# Shaping a minibinder for an FdhE homolog

The target is a homolog of the protein FdhE from Pseudomonadota, and the binder is an 84-residue helical miniprotein.

Target sequence: MTLSAHDDTAAAMAAAGLVPGQSPSPVRLPAAASVFKTRAARLRQLAEGHSLGDWLGFVATLSDAQQQRIDAAPGLTPGASPEQQWQSDLQALLALLQDQVPEPARPTLAALQQADAASLSALAERIVGGTMEADDMILAPFVMAALQVAWTRHAAGLDAASVAAPATAHSCPVCGSAPVAGVIHVGNESGGLRYLHCGLCHTAWHHVRATCVACGEGKEVSYRALDEREDGARAEACDTCHNYLKLLLAEKAPGLDPIADDMATLALDILVSEEGYQRIGINPFLLLGE

Starting binder: MSSRSLIAALVFQVAFYDFFFNGERLTKAQLDAVYEVFDEISGGGDPDSEETRRAAERLYRRLSKVSRKFLEFILEALRKELRR

Modelled complex:
């Protein structure tokens, strides 16, 4: 037996696709079967004893309706986009919710049921684009919930290997939205890594820690936390561009959901904004960014 | 400047919760009162002053239960300190 172990070993590693020191997976797509169900459970957990508990509980109900809708309509007509599907998702959500909203909110649902397609499209553009008017705010949770269903269905159906790395750290590689939060993960494969989470399609993408998501600066980044809280929420603030990223530590928040845990830690946002920082991205159910 | 933008957002959030859970729109005067309370506290005013307390009580009585919880949450948050 004649062996050329040097070349054979390198070839075997290359054939297996194993590269020592390989970078983390750049993109993680959402699991359509569980994302909204997991959120609803977390929101209900966080709502107990919370000052925002009534709103957290309502968004949990909304999340359950989102899960029911996405389960019932897992496939799309070939070639259809989220922009072509979300208004159908909205009508399905409104039907599911009509007996589950506060009585005073029922006219809001009726108004959305009666709105024409062009009006709904214009409203969605204002909400996603951060140019909401005061009258849009009452409609926004329902519109955003429908957009989340459509975009999450789309993202979940992609092949992760086909998703290009984002052009900038603050843009979701699937839908282009800014991240709602960053998460510091635990576990063997991704422990200590930061993934940025899209608030619209729930795609997550890796971004190196301690570097400003908005402007790329690394030397002017610092962290804020509330002294008496052990909920794992931090604000990563940049003194170059005066933006901050909500940062959630999975180690300190078992069952963490980026939307739910962001909502439950609003007090941090209030204080960081008082120090003159502006938030990167928006939470569709808090609408404080702008 | 960012404080002014935050105050406006918080005022809209109070109005949103009051309308969503209670069905009543706040009048312009009520919205101005919410803004004034937040502005006084954010501007370094004494949150325990008799004047601020009276303004907060008038606003508090007009808000729904859910909106009151949200106002109390904001006021409590504004008294906290960040750690670095």
């Amino acid at each position: 037996m004649t062996l050329s172990a040097h070349d054979d070993t390198a070839a075997a590693m290359a054939a297996a696709g194993l590269v020592p020191g390989q970078s983390p997976s750049p993109v993680r797509l959402p699991a359509a079967a569980s994302v909204f169900k997991t959120r609803a459970a977390r929101l209900r957990q966080l709502a107990e004893g919370h000052s925002l508990g009534d709103w957290l509980g309502f968004v949990a109900t909304l999340s359950d309706a989102q899960q029911q809708r996405i389960d019932a309509a897992p496939g799309l007509t070939p070639g259809a986009s989220p922009e072509q599907q979300w208004q159908s998702d909205l009508q399905a959500l409104l039907a599911l919710l009509q007996d589950q909203v506060p009585e005073p909110a029922r006219p809001t649902l009726a108004a959305l049921q009666q709105a024409d397609a062009a009006s709904l499209s214009a409203l969605a553009e204002r909400i996603v684009g951060g140019t909401m008017e005061a009258d849009d705010m009452i409609l926004a949770p329902f519109v955003m919930a429908a957009l989340q269903v459509a975009w999450t269905r789309h993202a979940a159906g992609l092949d992760a290997a086909s998703v290009a790395a984002p052009a900038t750290a603050h843009s979701c590689p699937v839908c282009g939205s800014a991240p709602v939060a960053g998460v510091i993960h635990v576990g063997n494969e991704s422990g200590g890594l930061r993934y940025l989470h899209c608030g619209l399609c729930h795609t997550a993408w890796h971004h190196v820690r301690a570097t400003c998501v908005a402007c790329g600066e690394g030397k002017e980044v610092s962290y804020r936390a509330l002294d008496e809280r052990e909920d794992g929420a931090r604000a990563e603030a940049c003194d170059t561009c005066h933006n901050y990223l909500k940062l959630l530590l999975a180690e300190k928040a078992p069952g963490l959901d980026p939307i739910a845990d962001d909502m439950a830690t609003l007090a941090l946002d209030i204080l960081v904004s008082e120090e003159g920082y502006q938030r990167i991205g928006i939470n569709p159910f808090l609408l404080l960014g702008e | 400047m960012s404080s002014r933008s935050l105050i406006a957002a918080l005022v809209f959030q109070v109005a949103f919760y009051d309308f969503f859970f209670n069905g009543e729109r706040l009048t312009k005067a009520q919205l101005d009162a919410v803004y004034e309370v937040f502005d006084e506290i954010s501007g370094g005013g004494d949150p325990d002053s008799e004047e601020t307390r009276r303004a907060a009580e008038r606003l508090y009585r007009r808000l729904s239960k859910v909106s009151r919880k949200f106002l109390e949450f904001i006021l409590e948050a504004l008294r906290k300190e960040l750690r670095r």

The site on the target includes a hydrophobic patch around Trp55, Ile138 and Phe142, a helix carrying Ile270 and Glu274, and a stretch from Arg224 to Glu228. Every structure and outcome here is computed, so all that is said of binding is prediction, not measurement. Each variant is built on, and compared with, the best design so far, called the reference.

## The aromatic face of the binder

What happens with Phe16Val and Phe21Tyr, both in binder helix 1? The variant is far inferior by the score, and no reliable complex is predicted. In the reference, Phe16 rests against the target's Trp55, Met137, Ile138 and Pro141, and Phe21 against its Asp54, Trp55 and Pro102. Valine may leave a hollow, or tyrosine's hydroxyl may be hard to accommodate; the two effects cannot be separated.

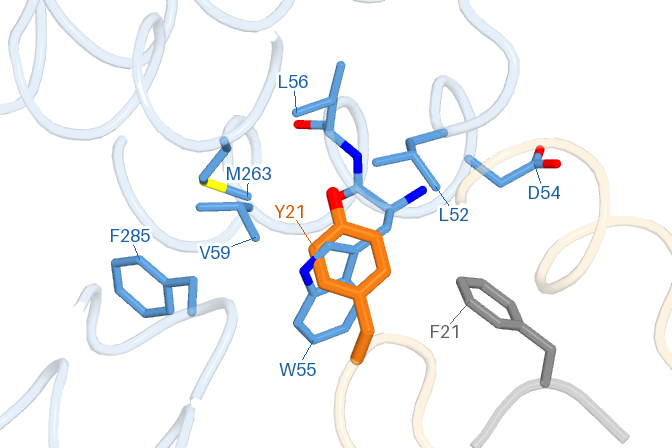
Phe21Tyr, laid onto the earlier pose near target Asp54 and Trp55, with the old side chain gray, the new one orange and the target's residues blue. These views use one predicted model apiece and draw its polar contacts as dashes; the description keeps to bonds found in a majority of the models.

How does Phe70Trp, in helix 4, fare? By the score it is far inferior. Phe70 lies against the target's Leu52 and Leu266, whereas the tryptophan variant has no dependable pose. This swap stands alone, so it is responsible, probably because the double ring is too large for the space beside those leucines.

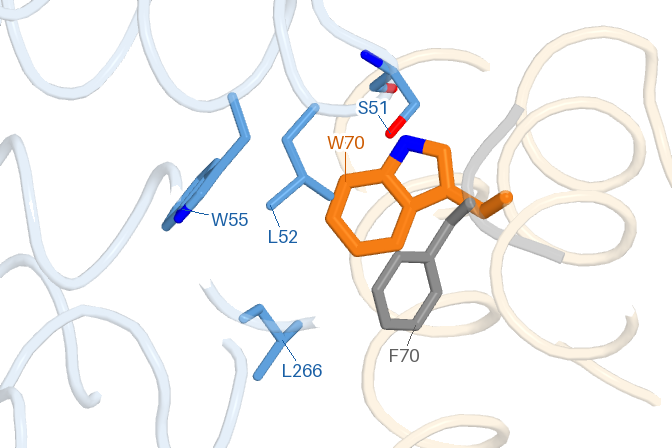
Phe70Trp with target Ser51, Leu52, Trp55 and Leu266.

What about Gln13Ile and Tyr17Gln in helix 1, with Lys69Asn in helix 4? This variant is also far inferior, and its placement is uncertain. Gln13 only grazes the target, near Met137 and Leu287, but Tyr17 covers target Trp55 and Lys69 forms a salt bridge with target Asp54. Giving up both an aromatic ring and a charge pair could plausibly explain the result.

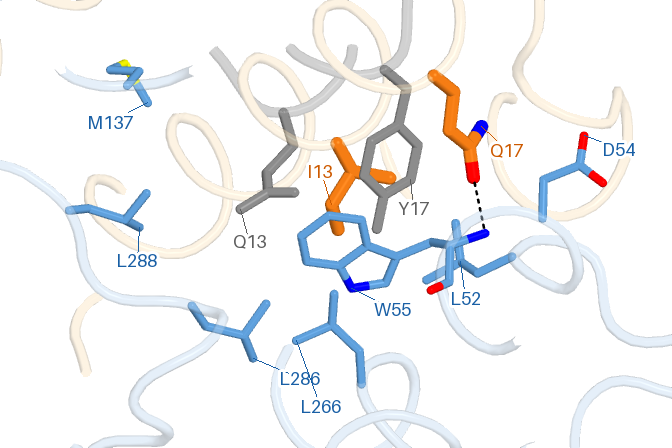
Gln13Ile and Tyr17Gln with target Asp54, Trp55, Met137 and Leu286.

## The end of helix 4 and the tail

What does Lys80Glu do in the binder's tail? The score puts it far below the reference. Lys80 leans on target Leu226, and after the swap the binder cannot be placed with confidence. The target's Asp227 and Glu228 are nearby, so a likely cause is a new negative charge facing an acidic loop.

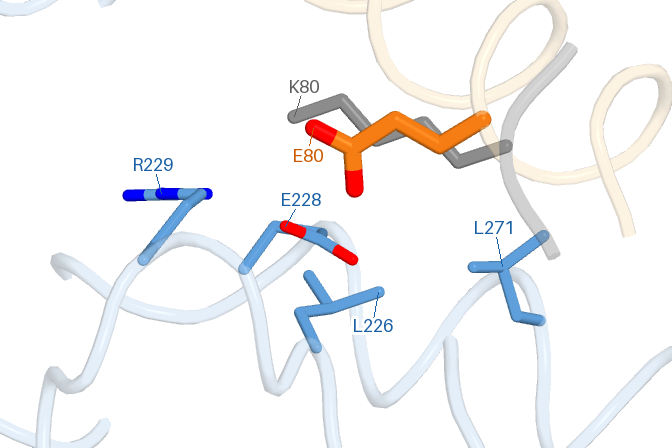
Lys80Glu with target Leu226, Glu228, Arg229 and Leu271.

How do Arg25Lys, Ala77Trp and Arg84Thr fare together? They are far inferior by the score, again without a trustworthy pose. In the reference, Arg25, in the loop after helix 1, pairs with target Asp135. Ala77 in helix 4 meets target Ala267, and the terminal Arg84 pairs with target Glu275 while lying against the like-charged Arg224. Lysine keeps its charge, but threonine cannot form a salt bridge, and tryptophan may crowd a close alanine-to-alanine contact.

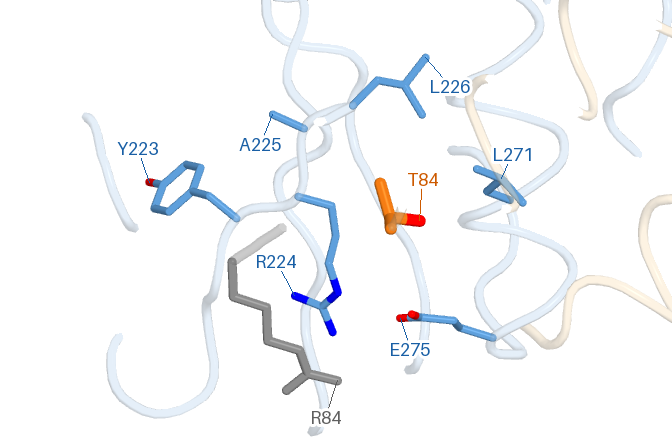
Arg84Thr, laid onto the earlier pose, with target Arg224, Leu271 and Glu275.

What if Ala77Met is combined with Arg83Phe? The result is far inferior, and the prediction settles on no convincing complex. Arg83 lies along target Asp227 and makes a backbone hydrogen bond with target Ala225. That bond needs no particular side chain, but phenylalanine is a poor partner for aspartate, and methionine again adds bulk opposite target Ala267.

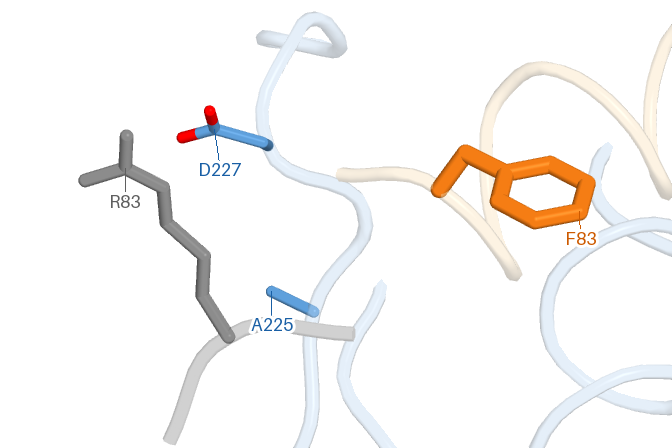
Arg83Phe, laid onto the earlier pose, with target Ala225 and Asp227.

And with Ala77Arg and Arg83Asn at the same positions? Once more the score is far inferior and the pose unreliable. Tryptophan, methionine and arginine differ in chemistry but all dwarf alanine, which suggests little room at binder position 77. Each has come with the loss of a tail arginine, however, so that loss could matter as much.

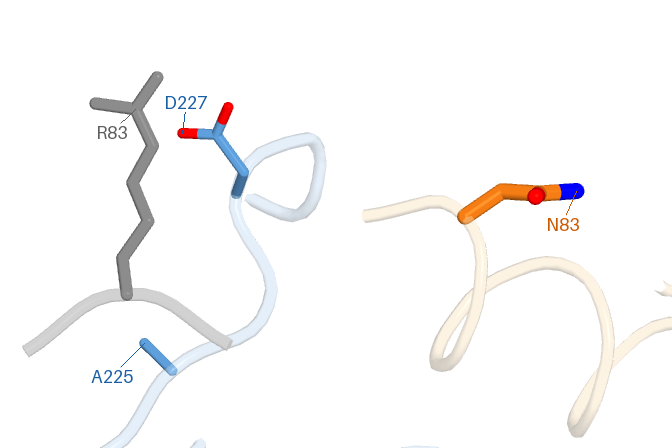
Arg83Asn, laid onto the earlier pose, with target Ala225 and Asp227.

## Helices 1 and 4 across the site

What comes of Ser3Lys and Arg4Asp at the start of helix 1, with Leu78Phe in helix 4? This variant is far superior by the score and becomes the reference. Neither Lys3 nor Asp4 holds a steady contact with the target. Phe78 meets target Ile270 and Glu274 as leucine did, and its broader ring may cover them more fully, though it cannot be credited alone. Binder Lys80 gains a contact with target Ala267, while Leu6 leaves target Ile270 and Arg25 loses its salt bridge.

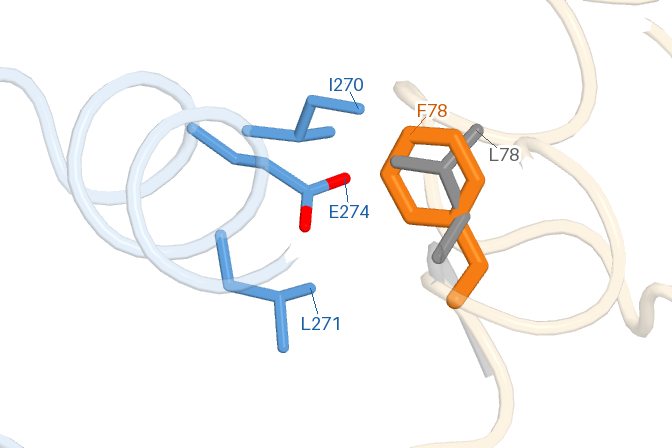
Leu78Phe with target Ile270, Leu271 and Glu274.

How does the binder take Phe16Leu, Glu81Asp and Leu82Met? It comes out far inferior by the score. Leu16 touches target Ile138 and Leu287 but lets go of Trp55, Met137 and Pro141. In the tail, Asp81 loses the backbone hydrogen bond that Glu81 made with target Asp227. Met82 keeps target Leu271 and Glu275 but loses Arg224 and Val272. These chemically mild swaps appear to loosen two separate parts of the interface.

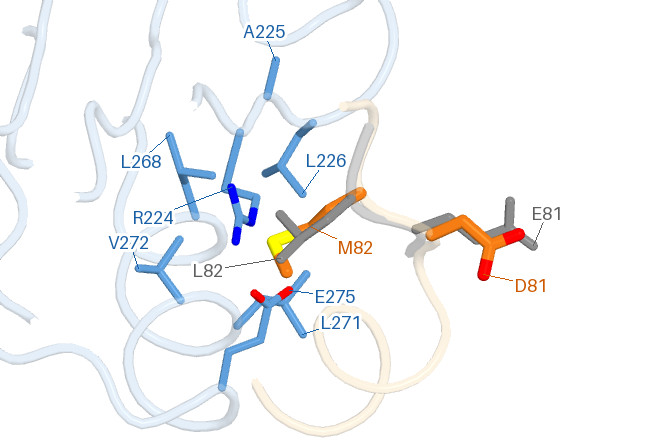
Leu82Met and Glu81Asp with target Arg224, Leu271, Val272 and Glu275.

What does Phe16His do by itself? It is far inferior, leaving no well-defined complex. Histidine keeps a flat ring, but a smaller and more polar one. The surface formed by the target's Trp55, Met137, Ile138 and Pro141 probably offers little to satisfy its nitrogens, so a ring alone seems insufficient here.

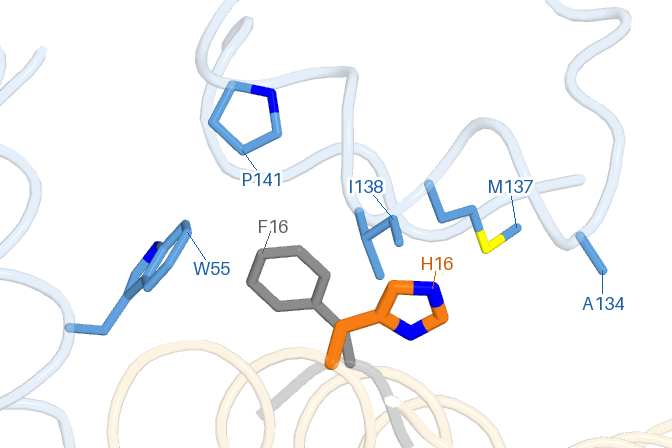
Phe16His with target Trp55, Met137, Ile138 and Pro141.

What about Phe78Val alone? The score again ranks the variant as far inferior, and the binder's position becomes uncertain. Valine is hydrophobic, but it may be too short to reach target Ile270 and Glu274 as both phenylalanine and leucine do. Its branching next to the backbone also suits a helix less well.

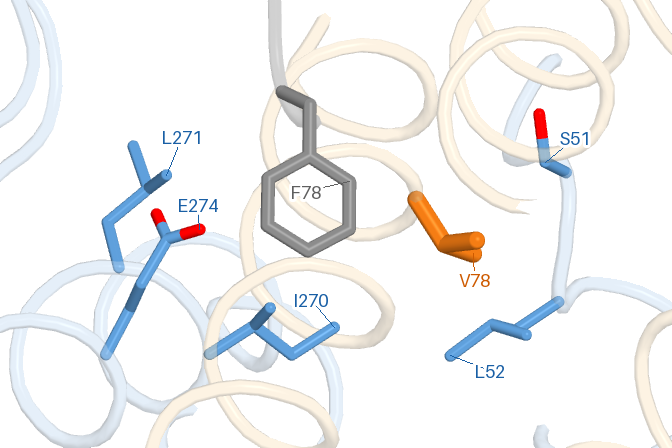
Phe78Val, laid onto the earlier pose, with target Ile270, Leu271 and Glu274.

What happens when Ala9Tyr, in helix 1, joins Phe78Lys and Glu81Leu? The variant is about level by the score, and the reference stays. Ala9 scarcely reached the target, whereas Tyr9 lies on target Leu287 and Leu288 and hydrogen-bonds to the backbone of Leu286. Lys78 trades the ring's packing for a salt bridge with target Glu274. Leu81 moves from target Asp227 to Leu271, and binder Lys80 loses its packing. Gains may offset losses, and in this company a long, charged side chain can serve at position 78.

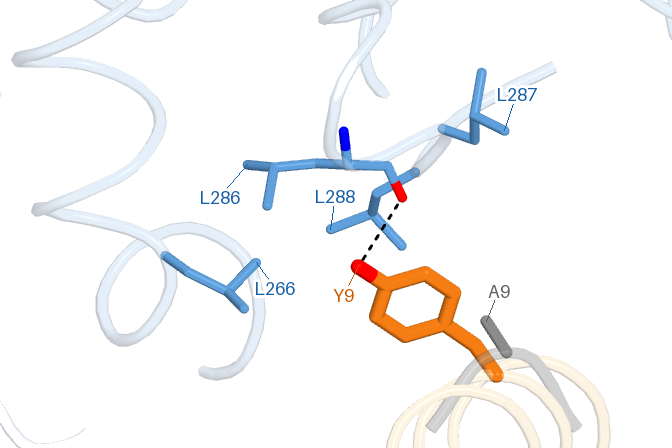
Ala9Tyr with target Leu266, Leu286, Leu287 and Leu288.

## Around the target's hydrophobic patch

How do Phe20Trp, in helix 1, and Glu81Lys fare? The pair is inferior by the score. Trp20 keeps the target's Phe58, Pro102, Ala105 and Phe142 and reaches Val101 and Leu109, but loses Trp55. Binder Phe16 also shifts, gaining target Phe58 and losing Met137. Lys81 keeps the backbone bond to target Asp227 and removes a like-charge pairing, so the larger ring disturbing the fit is the likelier explanation, though it is not tested alone.

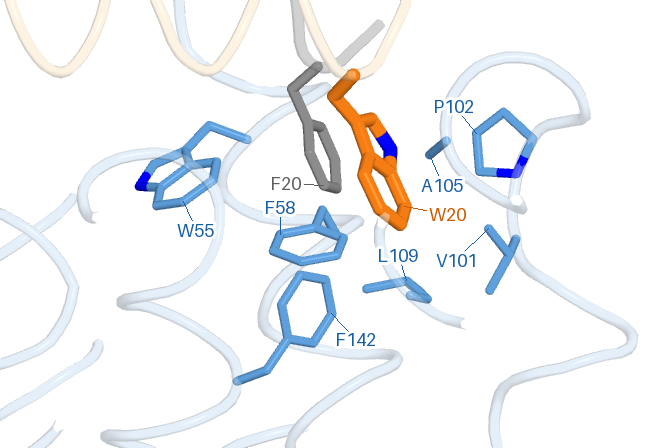
Phe20Trp with target Trp55, Phe58, Val101, Pro102, Leu109 and Phe142.

What of Phe19Glu in helix 1, with Ser42Val in a binder loop? This variant is superior by the score and takes over as the reference. Glu19 still rests on target Ile138, so that contact does not need a ring, and Val42, like the serine it replaces, only brushes target Glu274. The gains appear elsewhere: binder Arg25 recovers its salt bridge with target Asp135, the Gly43 backbone hydrogen-bonds to target Glu274, and Phe73 reaches target His50. Lys80 loses target Ala267. The swaps may help indirectly, and their shares are unknown.

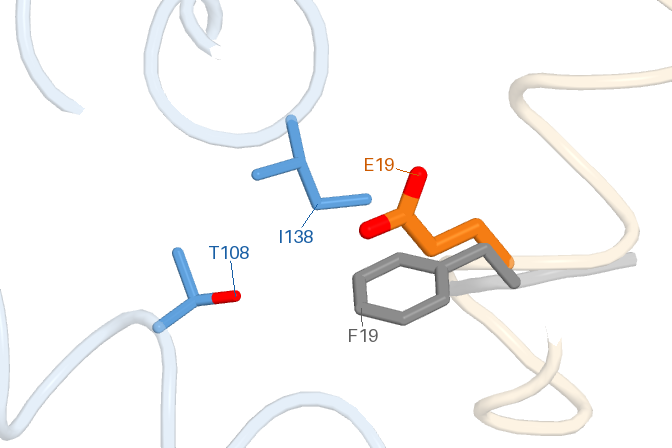
Phe19Glu with target Thr108 and Ile138.

How do Phe16Val and Glu81Leu behave on this reference? They prove far inferior by the score. Val16 retains target Met137, Ile138 and Leu287 but no longer reaches Trp55 or Pro141. Leu81 settles against target Leu271 and Glu274, while binder Phe78 loses Leu271 and the Gly43 hydrogen bond disappears. Glu81Leu was tolerated in an earlier combination, whereas every replacement of Phe16 has accompanied a large drop, so suspicion falls mainly on the valine.

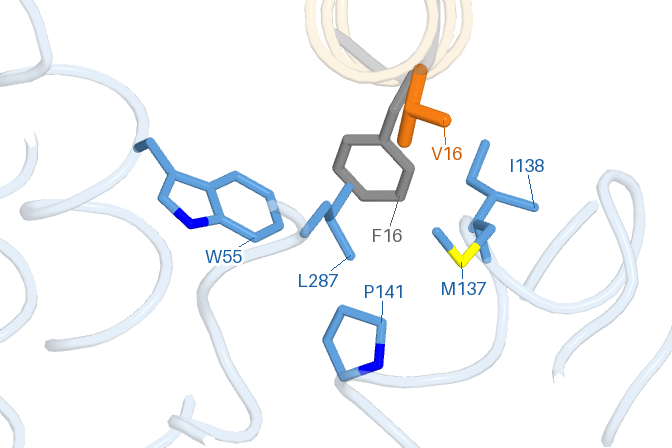
Phe16Val with target Trp55, Met137, Ile138, Pro141 and Leu287.

What does Asn22Ala do at the end of helix 1? It is superior by the score and is carried forward. Both side chains make only glancing contact with target Pro104, so the contacts do not explain the gain. Alanine favors a helix more than asparagine does and may steady the turn holding binder Phe20 and Phe21.

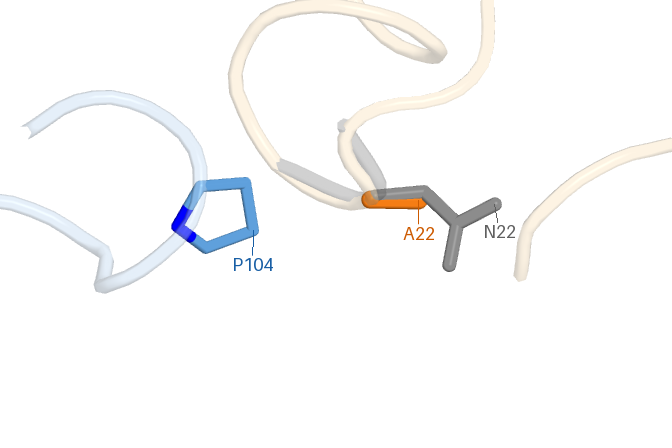
Asn22Ala beside target Pro104.

## What the target wants

That last variant is the best overall, far superior to the start by the score and with a confidently predicted interface. It carries Ser3Lys, Arg4Asp, Phe19Glu, Asn22Ala, Ser42Val and Leu78Phe.

Final binder: MSKDSLIAALVFQVAFYDEFFAGERLTKAQLDAVYEVFDEIVGGGDPDSEETRRAAERLYRRLSKVSRKFLEFILEAFRKELRR

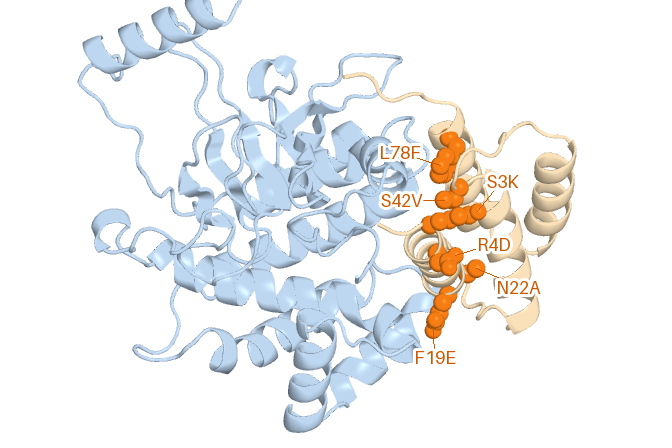
The whole final complex, with the target pale blue, the binder pale orange and the side chains that differ from the start as orange spheres.

The predictions favor an aromatic face on helix 1, with Phe16, Tyr17, Phe20 and Phe21 gathered around the target's Trp55. The evidence is strongest at position 16, which appears to need a full-sized, nonpolar ring. On helix 4 they favor Phe70 and Phe73 against target Leu52, probably a small residue at 77, and a side chain with reach at 78, preferably phenylalanine, over target Ile270 and Glu274.

Around this core, the favored design pairs Arg25 with target Asp135 and Lys69 with target Asp54. Its tail holds Lys80 by the target's acidic loop, Leu82 against target Leu271 and Val272, and backbone hydrogen bonds from positions 81 and 83. At the rim, glutamate is accepted at 19 and alanine is preferred to asparagine at 22.

The predictions most clearly disfavor histidine at 16, tryptophan at 70, valine at 78 and glutamate at 80. Less certainly, since these swaps came with others, they also weigh against valine or leucine at 16, tryptophan at 20, bulk at 77 and removal of the tail arginines.